Mutating a nanobody against translation initiation factor IF-1

Our target is translation initiation factor IF-1 from the Patescibacteria group.

Target sequence: MLNNNDNLIIVGEVMENLPNTMFRVKIGDSQNTVLCYLSGKMRKHFIKIIPGDKVKIEITPYDKYRGRIIYRM

Starting nanobody, numbered sequentially along the chain: QVQLQESGGGLVQAGGSLRLSCAASRSIDDFYRLNWYRQPPGMQRELVATIYFDIVTLYADSVKGRFTISRDRARNTVYLQMNSLKPEDTGVYYCNARLVGRRTGEPLQYWGQGTQVTVSS

The two are predicted to dock like this:
């Protein structure tokens, strides 16, 4: 989790589905949530996400507001 | 074109506390990631704590619960509060900040010169 890479990949828990296929994801033990969207790969495979799911999200230097869900655990 | 200046290091007894500061020469909101690293004597430099945008703060397992990274946007300063210090926390502590280059879109990073922390038993 903690690493030197420019991108971070972190595990979170989906708290809420939002309009336009967005999700609010809680990070680790913190009270903080991150607005997230599905990766194109997950959309192509019709992956469904519901509250309570554990997900891996990617955070990049190029999107300071949103994480990208890349995997449902 | 980015300068980072650490301060607050010194000699402290085990169990004590120190607060490190890192003053930046530009708005700390320009950086996507703000980090503290440390280099123990004779060892490789290791990442200790990070703030990534307003999204997440992460810590090395060895310092969780004892260290806190924070920032003061008005003063363009990043802090590392170090509590319950142990001799193994001894090392040179470096501030590191990363931004995206405006013209090339490539990640860039900047380092301070470091501040020595020595924890005696």

All structures and binding effects here are model predictions, and experiments might show something different.

1. We begin with F53E in the binder's CDR2, where Phe53 rests against the target's Pro61 and Lys64. The mutation gives a predicted affinity that is compromised. Glu53 still touches Lys64 but loses Pro61, so a charge near the lysine seems a poor exchange for a ring against the proline. We keep the starting sequence as the parent.

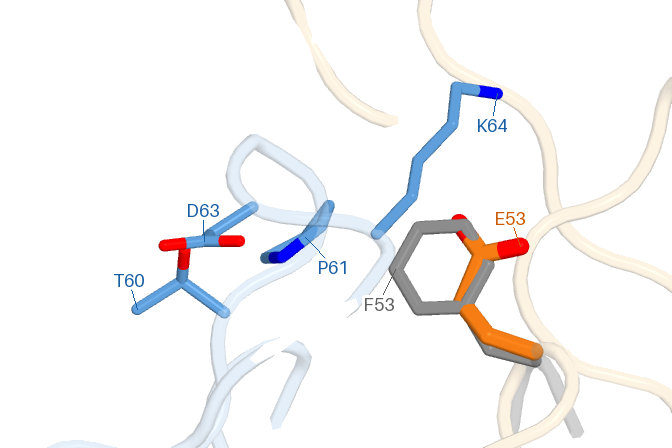
F53E near the target's Pro61 and Lys64, with the old side chain in gray, the new one in orange and target residues in blue. Each close-up shows one of several predicted models, with close polar atoms joined by dashes; the text follows the consensus of the predictions, so the two can differ.

2. Next is Y32R/V100L. Tyr32, in CDR1, hydrogen-bonds to the target's Asp6 and lies against Pro61, while Val100, in CDR3, touches the target's Pro61 and Tyr62. This variant's predicted affinity decreases sharply. The model cannot place the binder reliably, so we have no contacts to tell us which mutation is responsible.

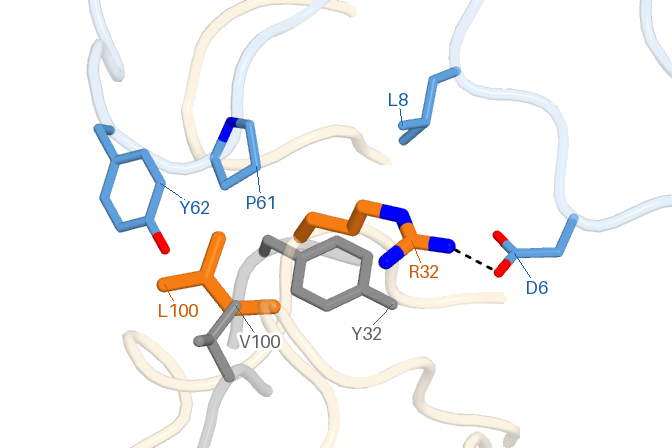
Y32R/V100L with the target's Asp6, Pro61 and Tyr62.

3. Y32F/V100S changes the same residues on either side of the target's Pro61. This binder is expected to grip the target worse. Phe32 lies against the target's Asp6, Asn7 and Ile59 through Pro61, but has no hydroxyl to bond with Asp6. Ser100 loses the target's Tyr62. Either loss could contribute.

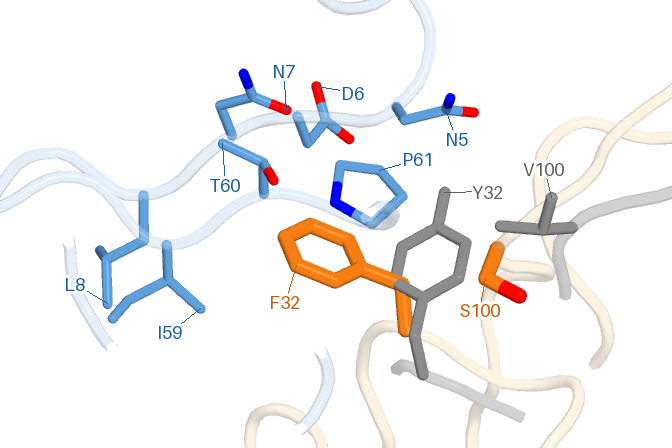
Y32F/V100S with the target's Asp6, Asn7, Ile59 and Pro61.

4. In V56A/G105L, we replace CDR2's Val56, which touches the target's Ile10 and Ile27, and CDR3's Gly105, whose backbone bonds to the target's Tyr62. Once these are made, the binder is predicted to grip more tightly than the parent sequence. Ala56 only grazes the hydrophobic patch, and Leu105 keeps the backbone bond. The binder's Tyr32 now also leans on the target's Asp6, and its Tyr52 bonds to the target's Ile59 backbone. The loops may settle better, though neither mutation can be credited alone. This becomes the parent sequence.

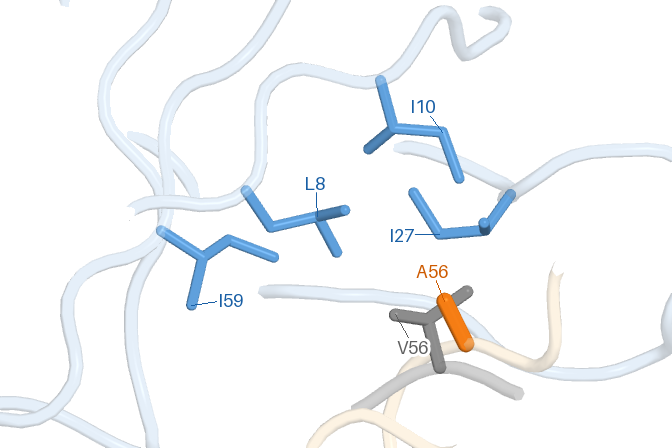
V56A beside the target's Leu8, Ile10, Ile27 and Ile59.

5. E106A removes a CDR3 glutamate that just brushes the target's Tyr62. The prediction for this variant is parity in affinity. Ala106 is equally peripheral, suggesting that the charge does little here. The parent sequence stays.

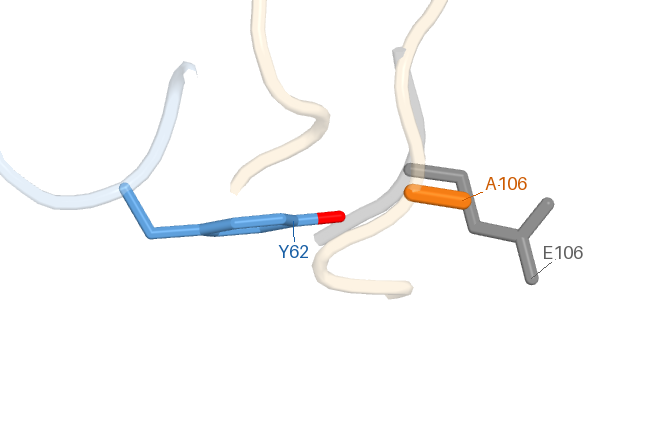
E106A near the target's Tyr62.

6. Y32I replaces the tyrosine that bonds to the target's Asp6 and covers Pro61. Introduced into the binder, it gives a computed affinity that is severely compromised. No dependable binding arrangement emerges. Branched isoleucine offers neither a flat ring nor a hydroxyl, which plausibly explains the loss.

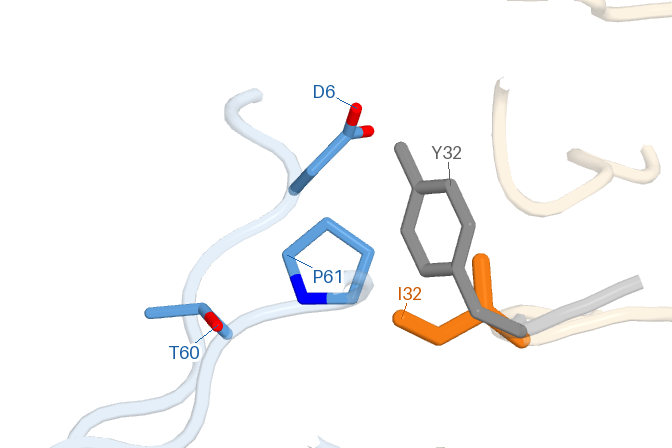
Y32I with the target's Asp6, Thr60 and Pro61.

7. R33F changes the neighboring CDR1 arginine, which hydrogen-bonds to the backbone of the target's Asn3 and Asn5. The variant's predicted affinity falls steeply, and its position on the target is uncertain. Phenylalanine's side chain cannot donate hydrogen bonds, so this polar stretch of the target probably loses an anchor.

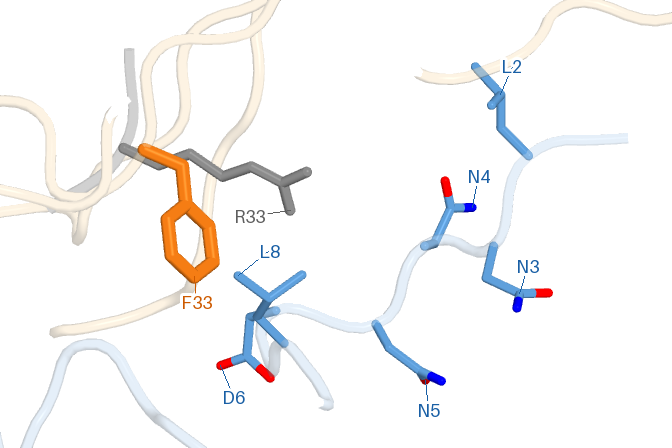
R33F beside the target's Asn3, Asn4, Asn5 and Asp6.

8. L58Y acts on a CDR2 leucine that, in the current parent, touches the target's Ile10. With it, the modelled binder grips the target worse. Tyr58 finds no lasting contact. The binder's Arg33 trades its backbone bonds for a salt bridge with the target's Asp6, and its Tyr37 loses a bond to the target's Asn4. Perhaps the larger ring displaces the target's N-terminal segment.

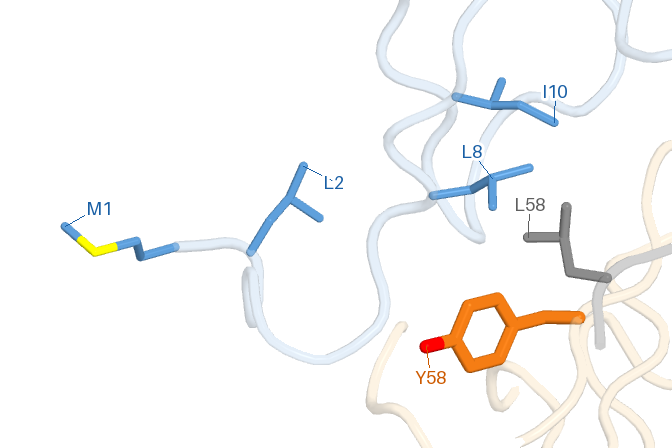
L58Y with the target's Met1, Leu2, Leu8 and Ile10.

9. Now consider R33Y/Y52L. Arg33 holds the target's backbone at Asn3 and Asn5. Tyr52, in CDR2, bonds to the backbone of the target's Asp6 and Ile59 and also touches Asn7 and Leu8. With both replaced, the predicted grip is far looser than the parent's, and the model settles on no trustworthy complex. Both sites lose their original hydrogen-bonding groups, so we cannot divide the blame.

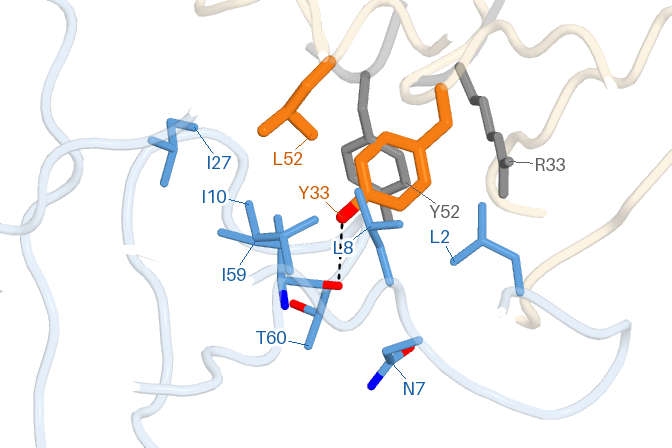
R33Y/Y52L with the target's Leu2, Asn7, Leu8 and Ile59.

10. P107L replaces a CDR3 proline that touches the target's Asp6. Here the prediction is a gain in affinity. Leu107 keeps that contact and also reaches the target's Pro61 and Tyr62. Its longer hydrophobic side chain probably fills the space between these target loops. We carry it forward into the parent sequence.

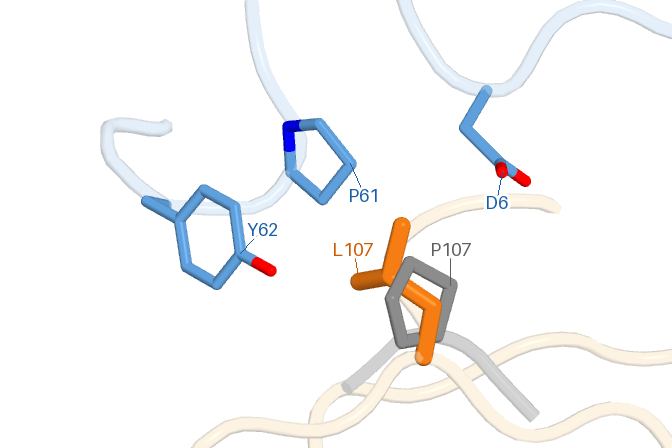
P107L with the target's Asp6, Pro61 and Tyr62.

11. Y52F/L107S alters that new leucine, along with the tyrosine bonded to the target's Asp6 and Ile59 backbone. The pair gives a predicted affinity that is badly compromised. Phe52 still touches the target's Leu8 and Ile59 but loses the hydrogen bonds. Ser107 bonds to the target's Asp6 but gives up Pro61 and Tyr62. That bond, and a new salt bridge from the binder's Asp54 to the target's Lys64, apparently cannot compensate.

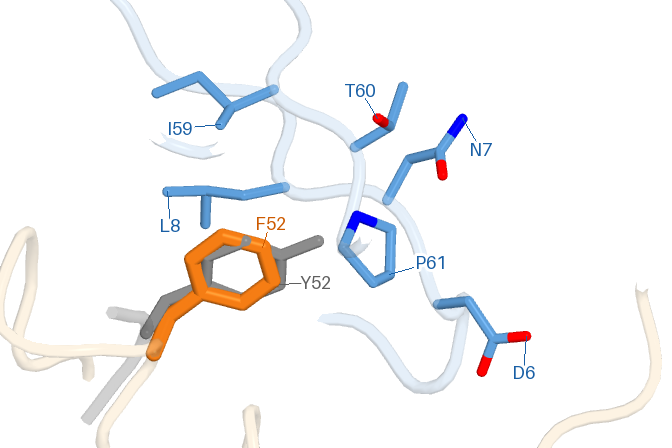
Y52F with the target's Asp6, Asn7, Leu8 and Ile59.

12. Y32P/T50I changes the tyrosine on the target's Asp6 and Pro61, plus a CDR2 threonine that scarcely reaches the target's Leu2. Computed affinity decreases greatly. Ile50 makes firmer contact with Leu2, but Pro32 retains only Pro61. Losing Asp6 is a plausible cause, although the mutations are not separated here.

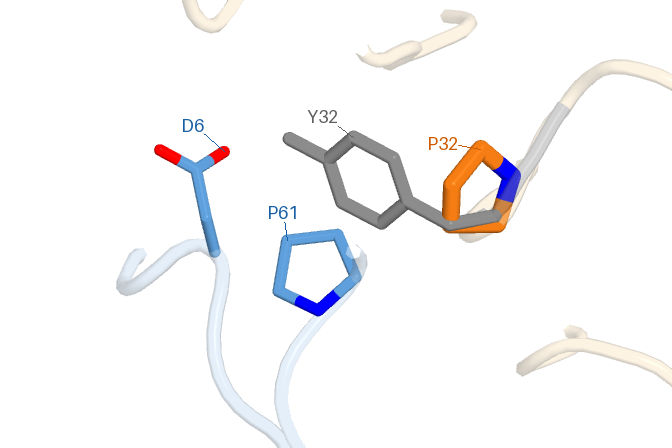
Y32P with the target's Asp6 and Pro61.

13. L58F revisits Leu58, which in this parent rests on the target's Leu2. This binder is expected to grip the target worse. Phe58 moves over to the target's Leu8 and Ile10. As with tyrosine, a ring seems to fit less well than leucine, even among hydrophobic neighbors.

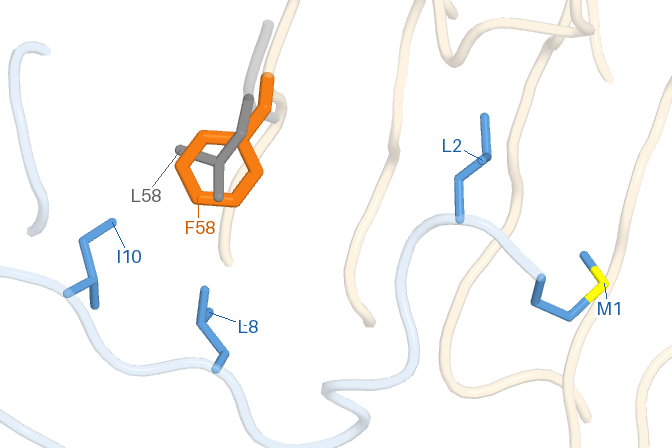
L58F with the target's Leu2, Leu8 and Ile10.

14. Y52R replaces the tyrosine linking the target's Asp6 and Ile59. Once it is made, the binder is predicted to hold on much more loosely than the parent. Arg52 bonds instead to the backbone of the target's Asn5 and Asn7 and touches Leu8, but loses Ile59. Hydrogen bonding alone seems insufficient, and tyrosine's ability to span both target segments probably matters.

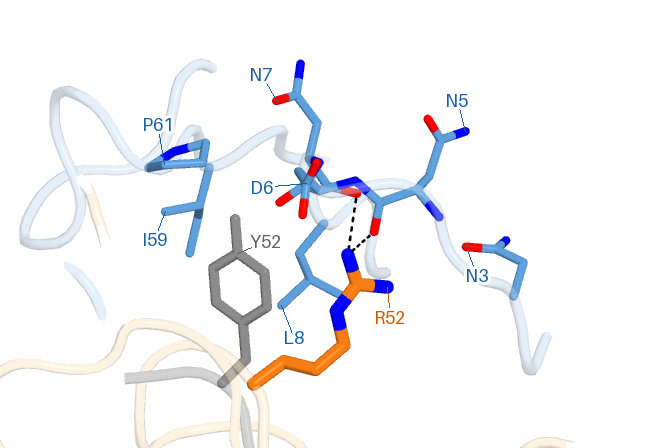
Y52R with the target's Asn5, Asn7, Leu8 and Ile59.

15. In T50E/F53L, the threonine lies at the fringe of the target's Leu2, and the phenylalanine covers the target's Ile59, Pro61 and Lys64. The prediction is a large loss of affinity. Glu50 makes only glancing contacts, while Leu53 keeps just Lys64, as glutamate did earlier. The missing ring may matter, but so may the added charge near the target's leucines.

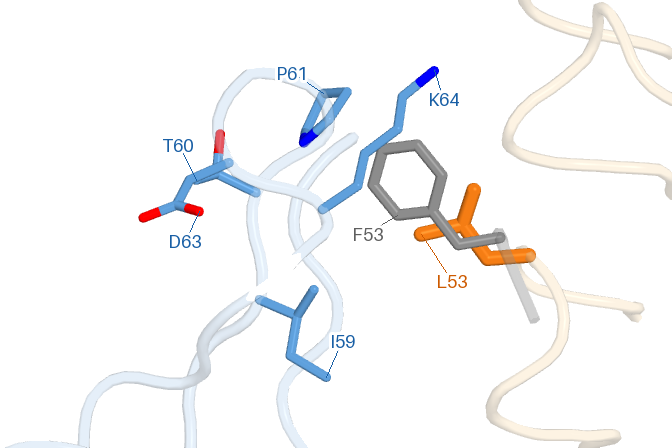
F53L with the target's Ile59, Pro61 and Lys64.

16. Y32M puts a flexible side chain where tyrosine meets the target's Asp6 and Pro61. The resulting modelled affinity is heavily compromised. Met32 touches both residues but makes no hydrogen bond, and the binder's Phe53 and Ile55 slip off the target's Ile59 and Val34, respectively. Touching the same partners is apparently not enough without tyrosine's rigid ring and hydroxyl.

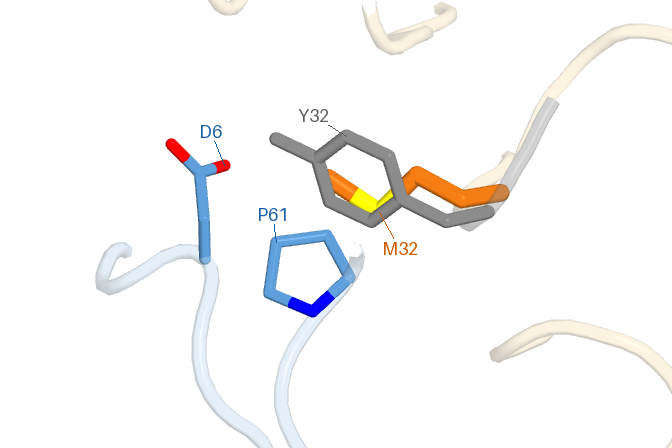
Y32M with the target's Asp6 and Pro61.

17. L58A/L107W shrinks the leucine on the target's Leu2 and enlarges the one against the target's Asp6, Pro61 and Tyr62. This variant's predicted affinity drops sharply. Its placement is too uncertain to read contacts from, so a gap at one site and crowding at the other remain guesses.

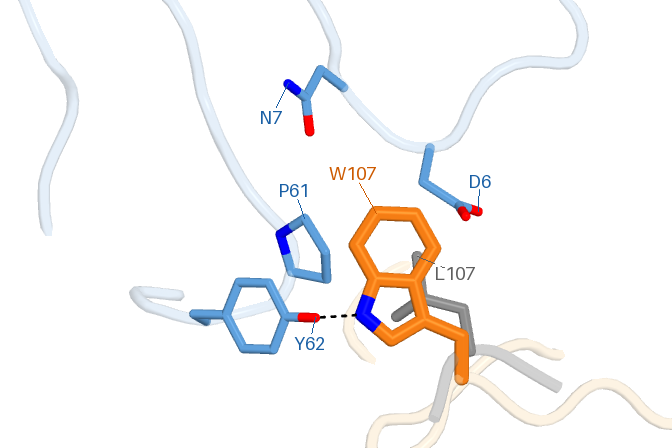
L107W with the target's Asp6, Pro61 and Tyr62.

18. Y32N substitutes a small polar residue for the tyrosine bonded to the target's Asp6. With it, the predicted grip is far worse. Asn32 touches only the target's Pro61. Although its amide can donate hydrogen bonds, it is probably too short to take over the bond to Asp6.

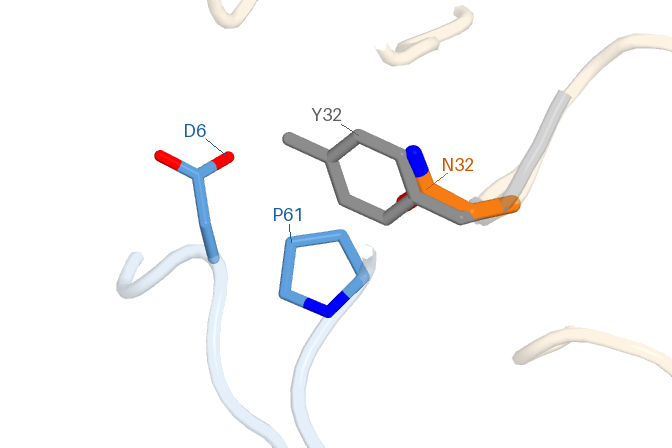
Y32N with the target's Asp6 and Pro61.

19. D54Y/L58I changes a CDR2 aspartate that skims the target's Asn32, together with the leucine on the target's Leu2. The binder is then expected to grip more loosely than the parent sequence. Tyr54 stays marginal, while Ile58 keeps Leu2 and adds the target's Leu8. These contacts do not explain the decline.

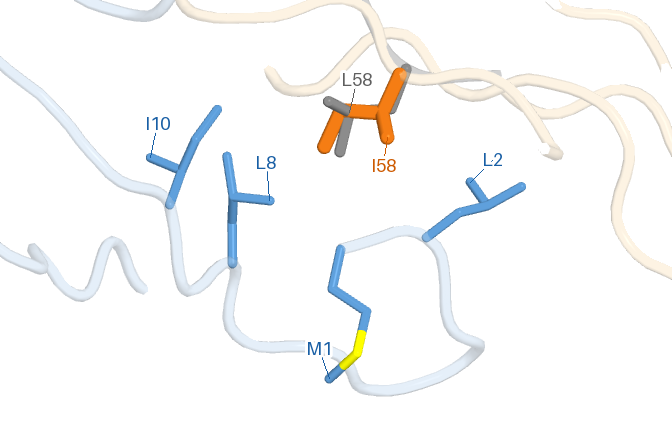
L58I with the target's Leu2, Leu8 and Ile10.

The best design overall comes from trial 10 and carries V56A/G105L/P107L. Its predicted binding is far better than that of the starting nanobody, although confidence in the modelled interface is only moderate.

Final sequence: QVQLQESGGGLVQAGGSLRLSCAASRSIDDFYRLNWYRQPPGMQRELVATIYFDIATLYADSVKGRFTISRDRARNTVYLQMNSLKPEDTGVYYCNARLVGRRTLELLQYWGQGTQVTVSS

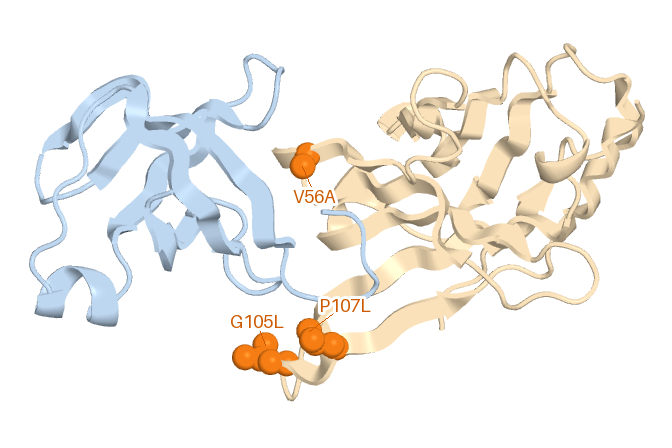
The final complex, with the target in pale blue, the binder in pale orange and side chains that differ from the start as orange spheres.

So what does this target want? The predictions favor a binder that holds its polar N-terminal segment together with the stretch from Ile59 to Lys64. The binder's Tyr32 and Tyr52 each span these regions, combining an aromatic ring with hydrogen bonding. The binder's Arg33 anchors the target's Asn3 and Asn5 backbone. Tyr37 and Arg98 of the binder, neither of them mutated here, bond to the target's Asn4, and Arg98 also forms a salt bridge with the target's Asp6.

Around that polar core, the predictions favor well-fitted hydrophobic side chains on the binder: phenylalanine at 53 against the target's Pro61, leucine at 58 near its Leu2, and leucine at 107 reaching its Pro61 and Tyr62, alongside the binder's Val100. Ala56 and Leu105 are supported only as a pair, and position 106 tolerates alanine. The models argue against replacing Tyr32 or Tyr52, putting aromatic rings at 33 or 58, or trading the ring at 53 for a charge.